The surface covered by this antibody Fv, on a heavy metal transport/detoxification protein, ran across a face of β-strands and onto the neighbouring helical and loop residues.

Target sequence: MEKASMYIFGMSCAGCVASVKMALEDVPGVKHAAVDLEQCMAVVEYEAPATVEQLEMAVKEAGFTVEK

Starting binder: VH: EVQLLESGGGLVQPGGSLRLSCAASGFTIDTYYMSWVRQAPGKGLEWVSSIFVEFDETYYADSVKGRFTISRDNSKNTLYLQMNSLRAEDTAVYYCARQHSYEDGESSGLGVWGQGTTVTVSS VL: QAVLTQPASLSASPGASASLTCTLRSGIRLGDYFIQWYQQKPGSPPQYLLRYYSDSNKQQGSGVPSRFSGSKDASANAGILLISGLQSEDEADYYCMIYYRAQAVFGGGTKLTVL

Predicted starting complex, target first:
Amino acid sequence: MEKASMYIFGMSCAGCVASVKMALEDVPGVKHAAVDLEQCMAVVEYEAPATVEQLEMAVKEAGFTVEK
Amino acid sequence: EVQLLESGGGLVQPGGSLRLSCAASGFTIDTYYMSWVRQAPGKGLEWVSSIFVEFDETYYADSVKGRFTISRDNSKNTLYLQMNSLRAEDTAVYYCARQHSYEDGESSGLGVWGQGTTVTVSS
Amino acid sequence: QAVLTQPASLSASPGASASLTCTLRSGIRLGDYFIQWYQQKPGSPPQYLLRYYSDSNKQQGSGVPSRFSGSKDASANAGILLISGLQSEDEADYYCMIYYRAQAVFGGGTKLTVL
């Protein structure tokens, strides 16, 4: 079980948090994601086949900017 | 009623150690972002350390990294700050603070603060 | 490095307005962050006042009077706490804060005096 943190910008409401959480948890291998609006970040527990690149892509495809 | 109560402050010599406790009541700390913030006499607020309790993910200010350790005991609903290799500049009131649960997507900043516990590092 | 700069002091008359600024150093865009404001009176812990991201995404702290409000000045890369209808009880130290890369970054604080 691995963990990753990422910084996510453009989340301006609770609906945005739910969208990012769903996008992350839909990546195969993700077990759990927590998304924090005020901190502009997510913490994700995952295992193979999920990769950090896939997690970042899922957030970007949901419409948000990602930084490491 | 949501409350935080710090304890464990005192007078200690430079190079010494001290363990602070923050007892939480009215909520369980399990899914919260919890922080220690300090304030030296006559000075401003300085963030010290934080933890995403559920993930056991910890963060430290550069000024304390390697000397301080944040931890918790969920069965006692208590946050800790172990302070080692204490220096005169660590003298401050230490506050425990809570952000709203990150799981809900709602936040209120550091909306709950304790009354603080005083640490004095002096020879 | 995220640095928030506040003027050390500000004075205003009862009934007037005070505008407290909090400037984030260039290179980090304040528009991307929730700016938070805290009030602290002598001998007491800080108290959360409000946060501001945009007019459509802001939150007032519990029990905080509506005469406290937040805004941003994008051209100055600054957050603003506006206190209207100043009362003597508003005399306090005021801190801004942002979360930056999982760190809580506080400004140096402004001492507001109500004359």
């Amino acid at each position: 079980m691995e963990k990753a943190s990422m910084y996510i910008f453009g989340m301006s409401c609770a609906g945005c948090v739910a969208s990012v959480k769903m996008a992350l948890e839909d990546v195969p291998g993700v077990k759990h994601a927590a998304v924090d609006l005020e901190q502009c970040m997510a913490v994700v527990e995952y295992e193979a086949p999920a990769t950090v690149e896939q997690l970042e892509m899922a957030v970007k495809e949901a419409g948000f900017t990602v930084e490491k | 009623e949501v409350q935080l109560l710090e304890s464990g402050g005192g007078l200690v010599q430079p190079g010494g150690s001290l363990r602070l406790s923050c007892a939480a009541s009215g909520f369980t700390i399990d899914t919260y972002y919890m922080s220690w913030v300090r304030q030296a006499p006559g000075k401003g607020l300085e963030w010290v350390s934080s933890i995403f309790v559920e993930f056991d993910e910890t963060y430290y200010a550069d000024s304390v990294k390697g000397r301080f350790t944040i931890s918790r005991d969920n069965s006692k609903n208590t946050l800790y700050l172990q302070m080692n290799s204490l220096r005169a500049e660590d003298t401050a009131v230490y506050y425990c603070a809570r952000q709203h649960s990150y799981e809900d997507g709602e936040s209120s900043g550091l909306g709950v603060w304790g009354q603080g516990t005083t640490v004095t590092v002096s020879s | 490095q995220a640095v928030l700069t506040q003027p050390a002091s500000l004075s205003a008359s009862p009934g007037a307005s005070a505008s407290l600024t909090c400037t984030l150093r260039s290179g980090i865009r304040l528009g991307d962050y929730f700016i938070q404001w805290y009030q602290q009176k002598p001998g007491s812990p800080p108290q959360y006042l409000l946060r501001y991201y945009s007019d459509s995404n802001k939150q007032q702290g519990s029990g905080v009077p509506s005469r406290f409000s937040g805004s941003k000045d994008a051209s100055a890369n600054a957050g603003i706490l506006l206190i209207s209808g100043l009362q003597s009880e508003d005399e306090a130290d005021y801190y801004c804060m942002i979360y930056y890369r999982a760190q809580a970054v506080f400004g140096g604080g402004t001492k507001l005096t109500v004359l």

Residues are numbered sequentially along each chain. H: and L: mark the binder's heavy and light chains, and residues without a prefix belong to the target. The heavy chain lay over nonpolar Ala34, Met41 and Val43, the light chain reached Tyr7, Phe9 and Ser12, and both met at Glu38 and Gln39. Every structure and effect on binding was computed, and none was measured. Each trial edited the incumbent, the best design so far.

## Trial 1

H:Phe52Val and H:Tyr102Ile replaced two aromatic residues, one in CDR-H2 resting on Met41 and Val43, the other in CDR-H3 against Ala34 and Asp36. The prediction, in short, was worse binding. The variant could not be placed reliably on the target. Smaller, branched side chains may have covered the strands poorly, but neither edit was tested alone.

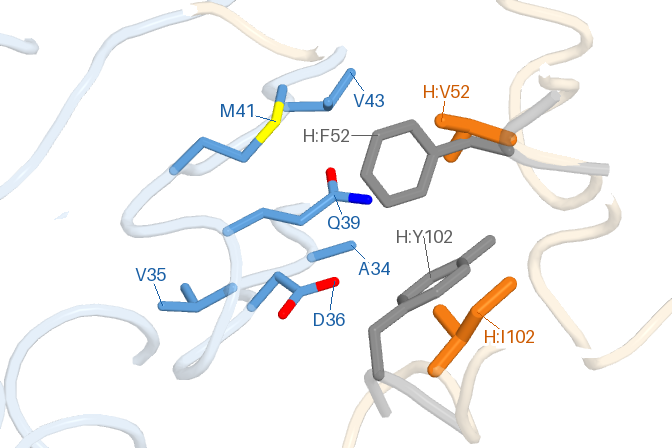
H:Phe52Val and H:Tyr102Ile near Ala34, Asp36, Met41 and Val43, with old side chains gray, new ones orange and target residues blue. In every panel, a dashed line is a polar contact in that particular model; the text counts only contacts that most of the models share.

## Trial 2

H:Gln99Tyr altered a CDR-H3 residue hydrogen-bonded to Asp36 and Gln39. Against the target, the variant was predicted to perform worse than the incumbent. Tyrosine bonded to and pressed against Asp36 and Glu38 but lost Gln39, suggesting that the slimmer amide reached a more useful pair of partners.

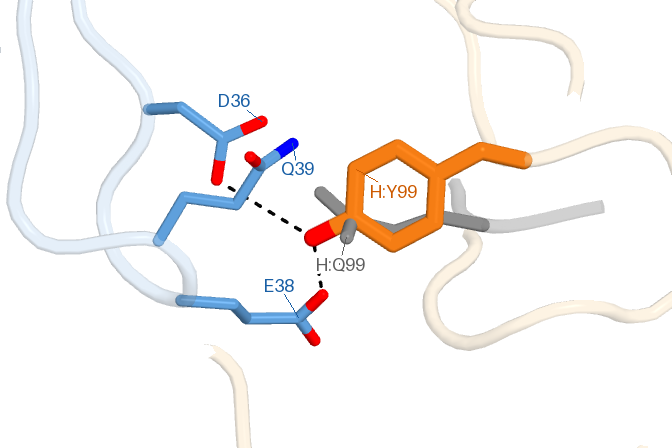
H:Gln99Tyr with Asp36, Glu38 and Gln39.

## Trial 3

H:Phe52Leu and H:Phe55Leu removed two CDR-H2 rings. The first had touched Met41 and Val43, the second His32, Ala34, Val43 and Glu45, with a backbone hydrogen bond to Lys3. Together the edits improved predicted binding and were carried forward. H:Leu52 kept only Val43, while H:Leu55 kept everything except Ala34. Reduced bulk may have eased the loop's fit, though this trial could not apportion the gain.

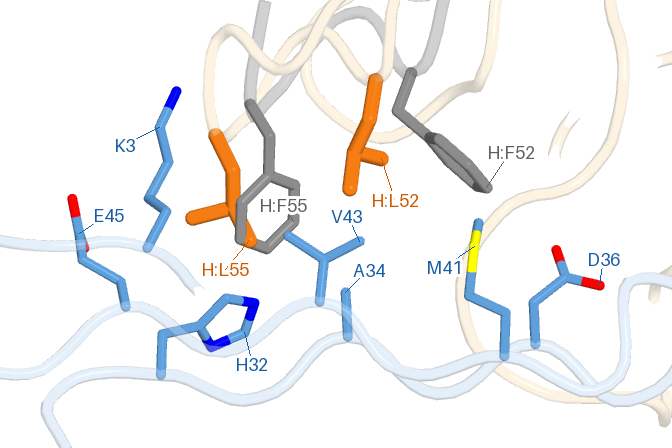
H:Phe52Leu and H:Phe55Leu beside His32, Ala34, Met41, Val43 and Glu45.

## Trial 4

H:Gly105Ser changed a CDR-H3 residue with no lasting target contact. The verdict was likely better binding, and the edit was kept. Serine found no steady partner either, and H:Ser107 lost its hold on Glu38, so the contacts did not explain the predicted gain.

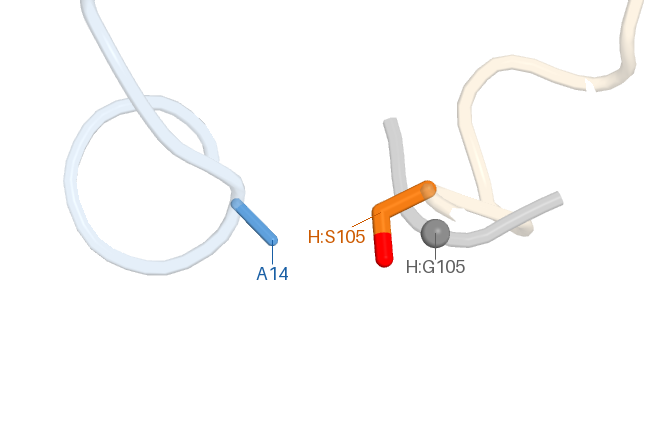
H:Gly105Ser shown with Ala14.

## Trial 5

L:Phe34Arg replaced a CDR-L1 ring lying against Leu37 and Glu38. The variant performed far worse than the incumbent in the prediction, and no dependable binding geometry emerged. Although arginine might have paired with Glu38, this helical patch probably needed a flat, nonpolar face.

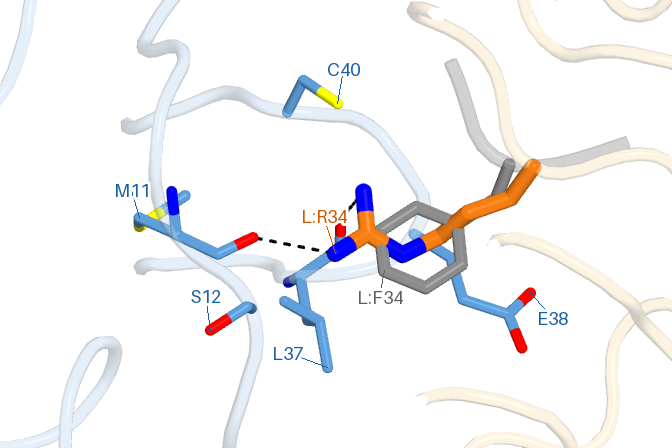
L:Phe34Arg near Leu37, Glu38 and Cys40.

## Trial 6

H:Tyr102Lys exchanged a ring that now rested on Ala34 alone. The edit weakened predicted binding. Lysine made no stable contact, H:Tyr33 left Met41, and the H:Asp56 backbone lost a hydrogen bond to Lys3. A flexible, charged chain was presumably a poor cover for alanine's methyl group.

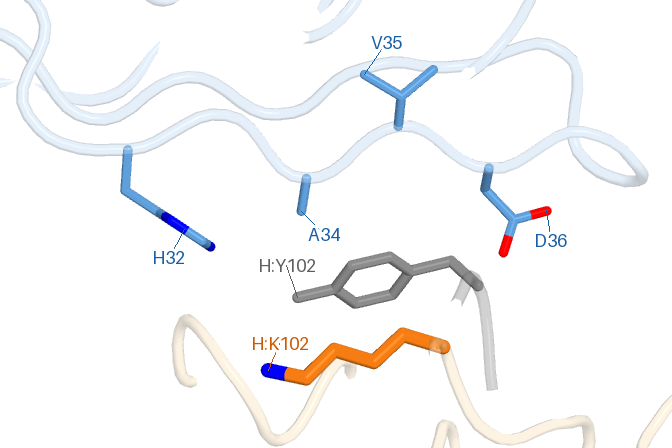
H:Tyr102Lys with His32, Ala34, Val35 and Asp36.

## Trial 7

L:Tyr33Leu changed a CDR-L1 residue leaning on Phe9. In brief, binding was expected to be worse. Leucine did not hold that contact, and H:Tyr33 slipped from Met41. The target's ring seemed to need the reach or breadth of an aromatic partner.

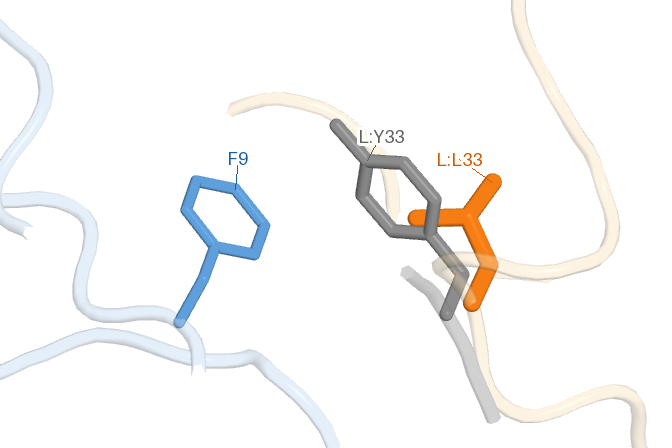
L:Tyr33Leu beside Phe9.

## Trial 8

H:Tyr33Phe removed the hydroxyl from a CDR-H1 residue set against Asp36, Gln39 and Met41. The variant was predicted to bind far worse than the incumbent. Phenylalanine only grazed Tyr7, Gln39 and Met41, and the backbone bond from H:Asp56 to Lys3 disappeared. The hydroxyl may have helped seat the ring at this partly polar site, although no hydrogen bond to the target had been evident.

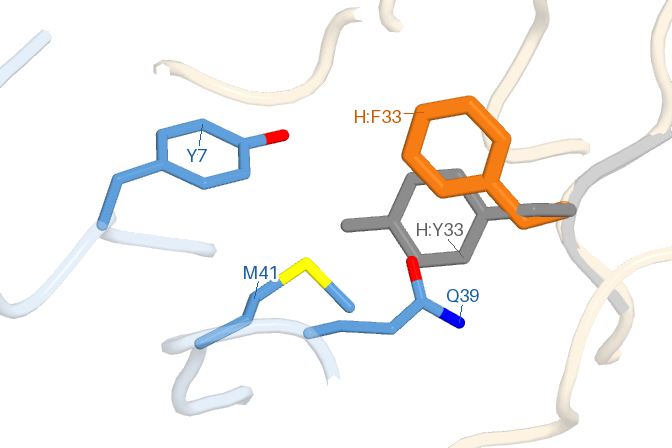
H:Tyr33Phe near Tyr7, Gln39 and Met41, with the old binder laid onto the new pose.

## Trial 9

H:Glu57Val replaced a CDR-H2 residue that formed a salt bridge with Lys3 and touched Val43. The edit improved modelled binding and entered the incumbent. Valine merely brushed both partners, while H:Tyr59 gained a hydrogen bond to Ser5 and H:Asp56 lost its backbone bond to Lys3. The salt bridge may not have repaid the cost of stripping water from a carboxylate beside nonpolar Val43.

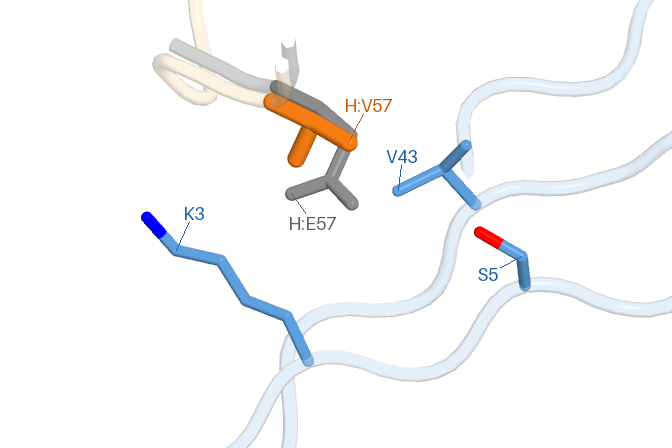
H:Glu57Val with Lys3, Ser5 and Val43.

## Trial 10

L:Gln36Asn shortened a CDR-L1 residue hydrogen-bonded to Glu38, and L:Arg101Gln replaced a CDR-L3 residue that lay on Tyr7, paired with Glu67 and bonded to the Lys68 backbone. The forecast was far worse binding. The new residues only skimmed Glu38 and Tyr7, respectively, and H:Tyr59 lost its bond to Ser5. Both probably fell short of their polar partners, though their shares of the loss were unresolved.

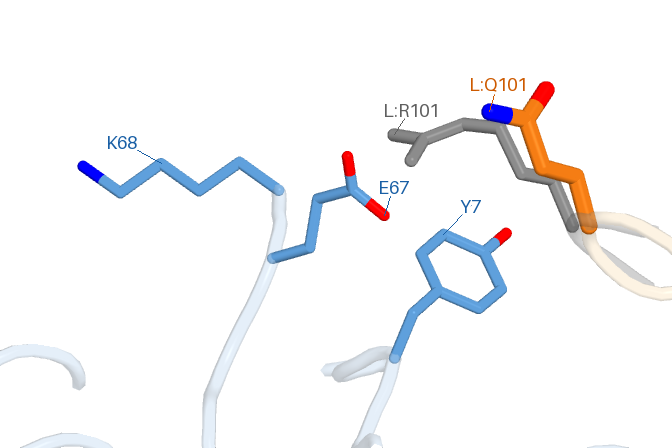
L:Arg101Gln beside Tyr7, Glu67 and Lys68.

## Trial 11

H:Leu52Phe restored the starting residue where leucine touched only Val43. The variant was computed to outperform the incumbent and replaced it. The ring spanned Ala34 and Val43, and H:Val57 settled against Lys3. Phenylalanine apparently filled this patch better, which suggested that the gain in trial 3 had come from H:Phe55Leu.

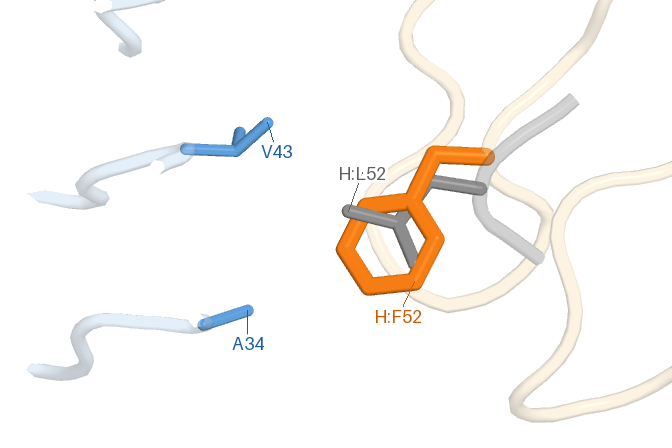
H:Leu52Phe with Ala34 and Val43.

## Trial 12

H:Ser108Gly changed a CDR-H3 residue in glancing contact with Glu38, and L:Tyr53Lys a CDR-L2 residue resting on Ser12. The pair strengthened predicted binding, and both were retained. Glycine still only brushed Glu38, whereas lysine hydrogen-bonded to the Met11 backbone. An amine plausibly suited a carbonyl in this target loop, but glycine's flexibility could also have contributed.

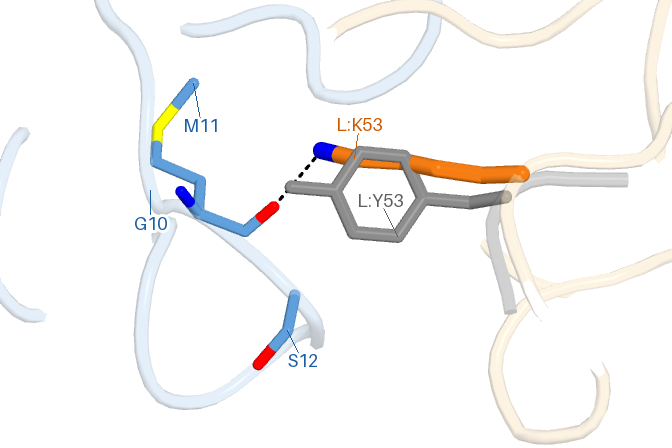
L:Tyr53Lys near Gly10, Met11 and Ser12.

## Trial 13

L:Gln36Tyr put a ring in place of the amide bonded to Glu38. The computed result was far worse binding. Tyrosine kept a bond to Glu38 and H:His100 gained one to Asp36, but H:Gln99 lost its Asp36 bond, and neither it nor H:Tyr33 still packed against Gln39. The added bulk probably disturbed the neighbouring heavy-chain contacts.

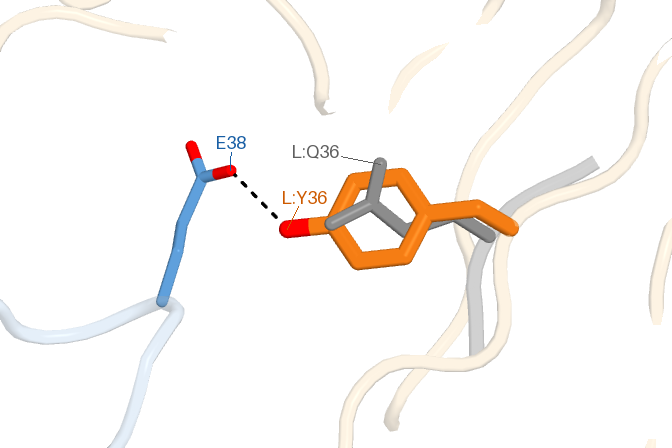
L:Gln36Tyr beside Glu38.

## Trial 14

H:Glu54Thr shortened a CDR-H2 residue hydrogen-bonded to His32. The variant was expected to bind less well than the incumbent. Threonine had no persistent contact, presumably because its hydroxyl could not reach the imidazole as the longer glutamate had.

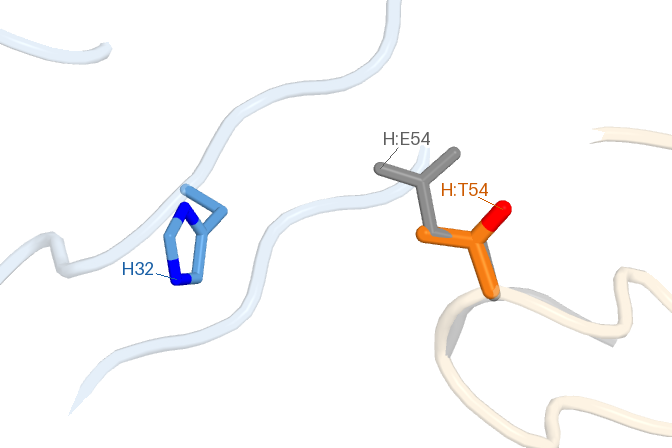
H:Glu54Thr with His32.

## Trial 15

H:Tyr33Phe was combined with H:His100Asp in CDR-H3. The tyrosine had lain on Gln39 and Met41, and the histidine on Glu38. The edits greatly weakened predicted binding. Phenylalanine retained only Gln39, and aspartate had no steady partner. H:Glu54 gained packing against His32, but H:Phe52, H:Gln99 and H:Tyr102 each lost some of theirs. H:Tyr33Phe had already been costly alone, so any further harm from placing an acid near Glu38 remained conjecture.

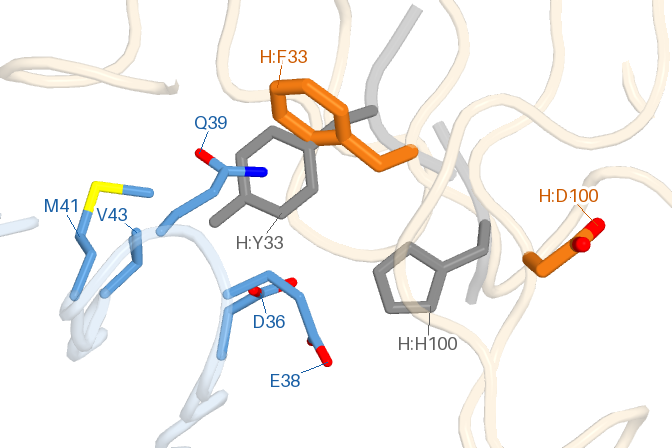
H:Tyr33Phe and H:His100Asp near Asp36, Glu38, Gln39 and Met41.

## Trial 16

H:Tyr102Pro removed the aromatic cover from Ala34 and Asp36, while L:Arg101Leu replaced the arginine touching Tyr7 and bonded to the Lys68 backbone. In sum, worse binding was predicted. Proline made only faint contact with Ala34 and Val35, and leucine kept Tyr7 without the Lys68 bond. Either loss could have outweighed a new hydrogen bond between H:His100 and Asp36.

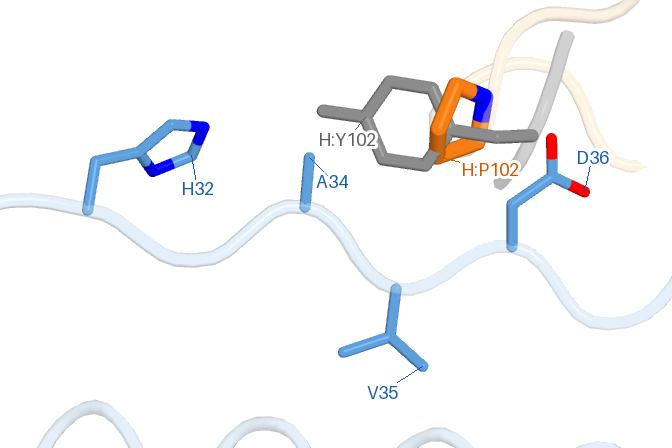
H:Tyr102Pro beside His32, Ala34, Val35 and Asp36.

## Trial 17

L:Arg101Val changed only the arginine that bridged Tyr7 and the Lys68 backbone. The variant fell below the incumbent in predicted binding. Valine still lay against Tyr7 but made no bond to Lys68, and L:Ala102 shifted from Met41 to Tyr7. Nonpolar contact alone seemed unable to replace a long hydrogen-bond donor.

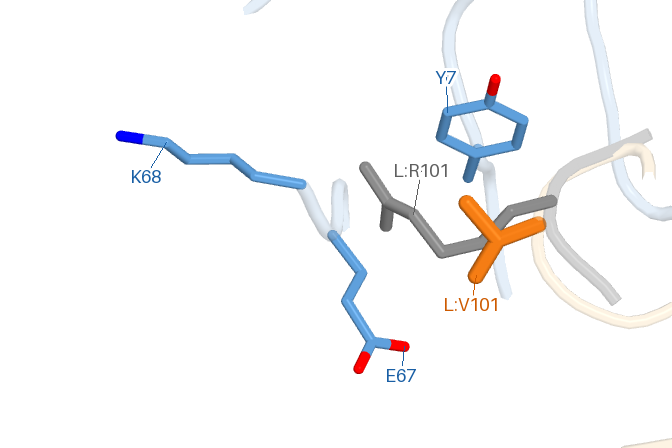
L:Arg101Val with Tyr7, Glu67 and Lys68.

## The resulting interface

The best design was the variant from trial 12, predicted to bind far better than the start, with a confidently modelled interface. It carried H:Phe55Leu, H:Glu57Val, H:Gly105Ser, H:Ser108Gly and L:Tyr53Lys.

Final binder: VH: EVQLLESGGGLVQPGGSLRLSCAASGFTIDTYYMSWVRQAPGKGLEWVSSIFVELDVTYYADSVKGRFTISRDNSKNTLYLQMNSLRAEDTAVYYCARQHSYEDSESGGLGVWGQGTTVTVSS VL: QAVLTQPASLSASPGASASLTCTLRSGIRLGDYFIQWYQQKPGSPPQYLLRYKSDSNKQQGSGVPSRFSGSKDASANAGILLISGLQSEDEADYYCMIYYRAQAVFGGGTKLTVL

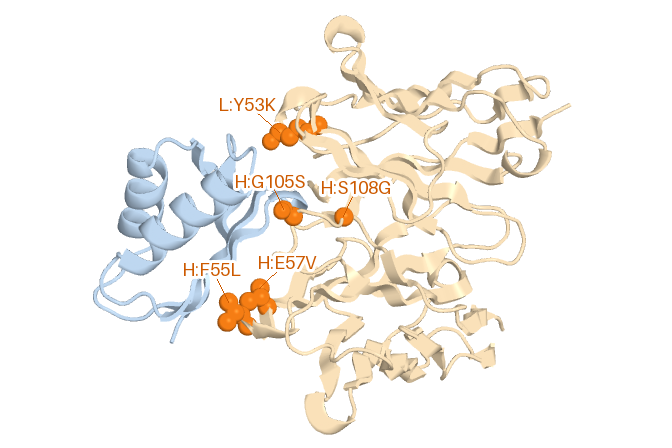
The whole final complex, with the target pale blue, the binder pale orange and side chains that differ from the start as orange spheres.

The predictions favored a closely fitted polar network around Asp36, Glu38 and Gln39, with glutamines at H:99 and L:36, flanked by tyrosine at H:33 and phenylalanine at L:34. The largest losses all involved L:36, H:33 or L:34. The salt bridge from L:Arg51 to Glu38 belonged to this network but was never tested.

Over the strands, they favored aromatic rings at H:52 and H:102 against Ala34 and at L:33 against Phe9, with smaller nonpolar residues beside Val43: valine at H:57 and, by inference, leucine at H:55. At the rim they favored long polar side chains, namely glutamate at H:54 for His32, arginine at L:101 for the Lys68 backbone and possibly lysine at L:53 for the Met11 backbone.

They argued against enlarging the central glutamines, removing the H:Tyr33 hydroxyl, putting positive charges in place of the rings at L:34 and H:102, and shortening the side chains that reached His32 and Lys68.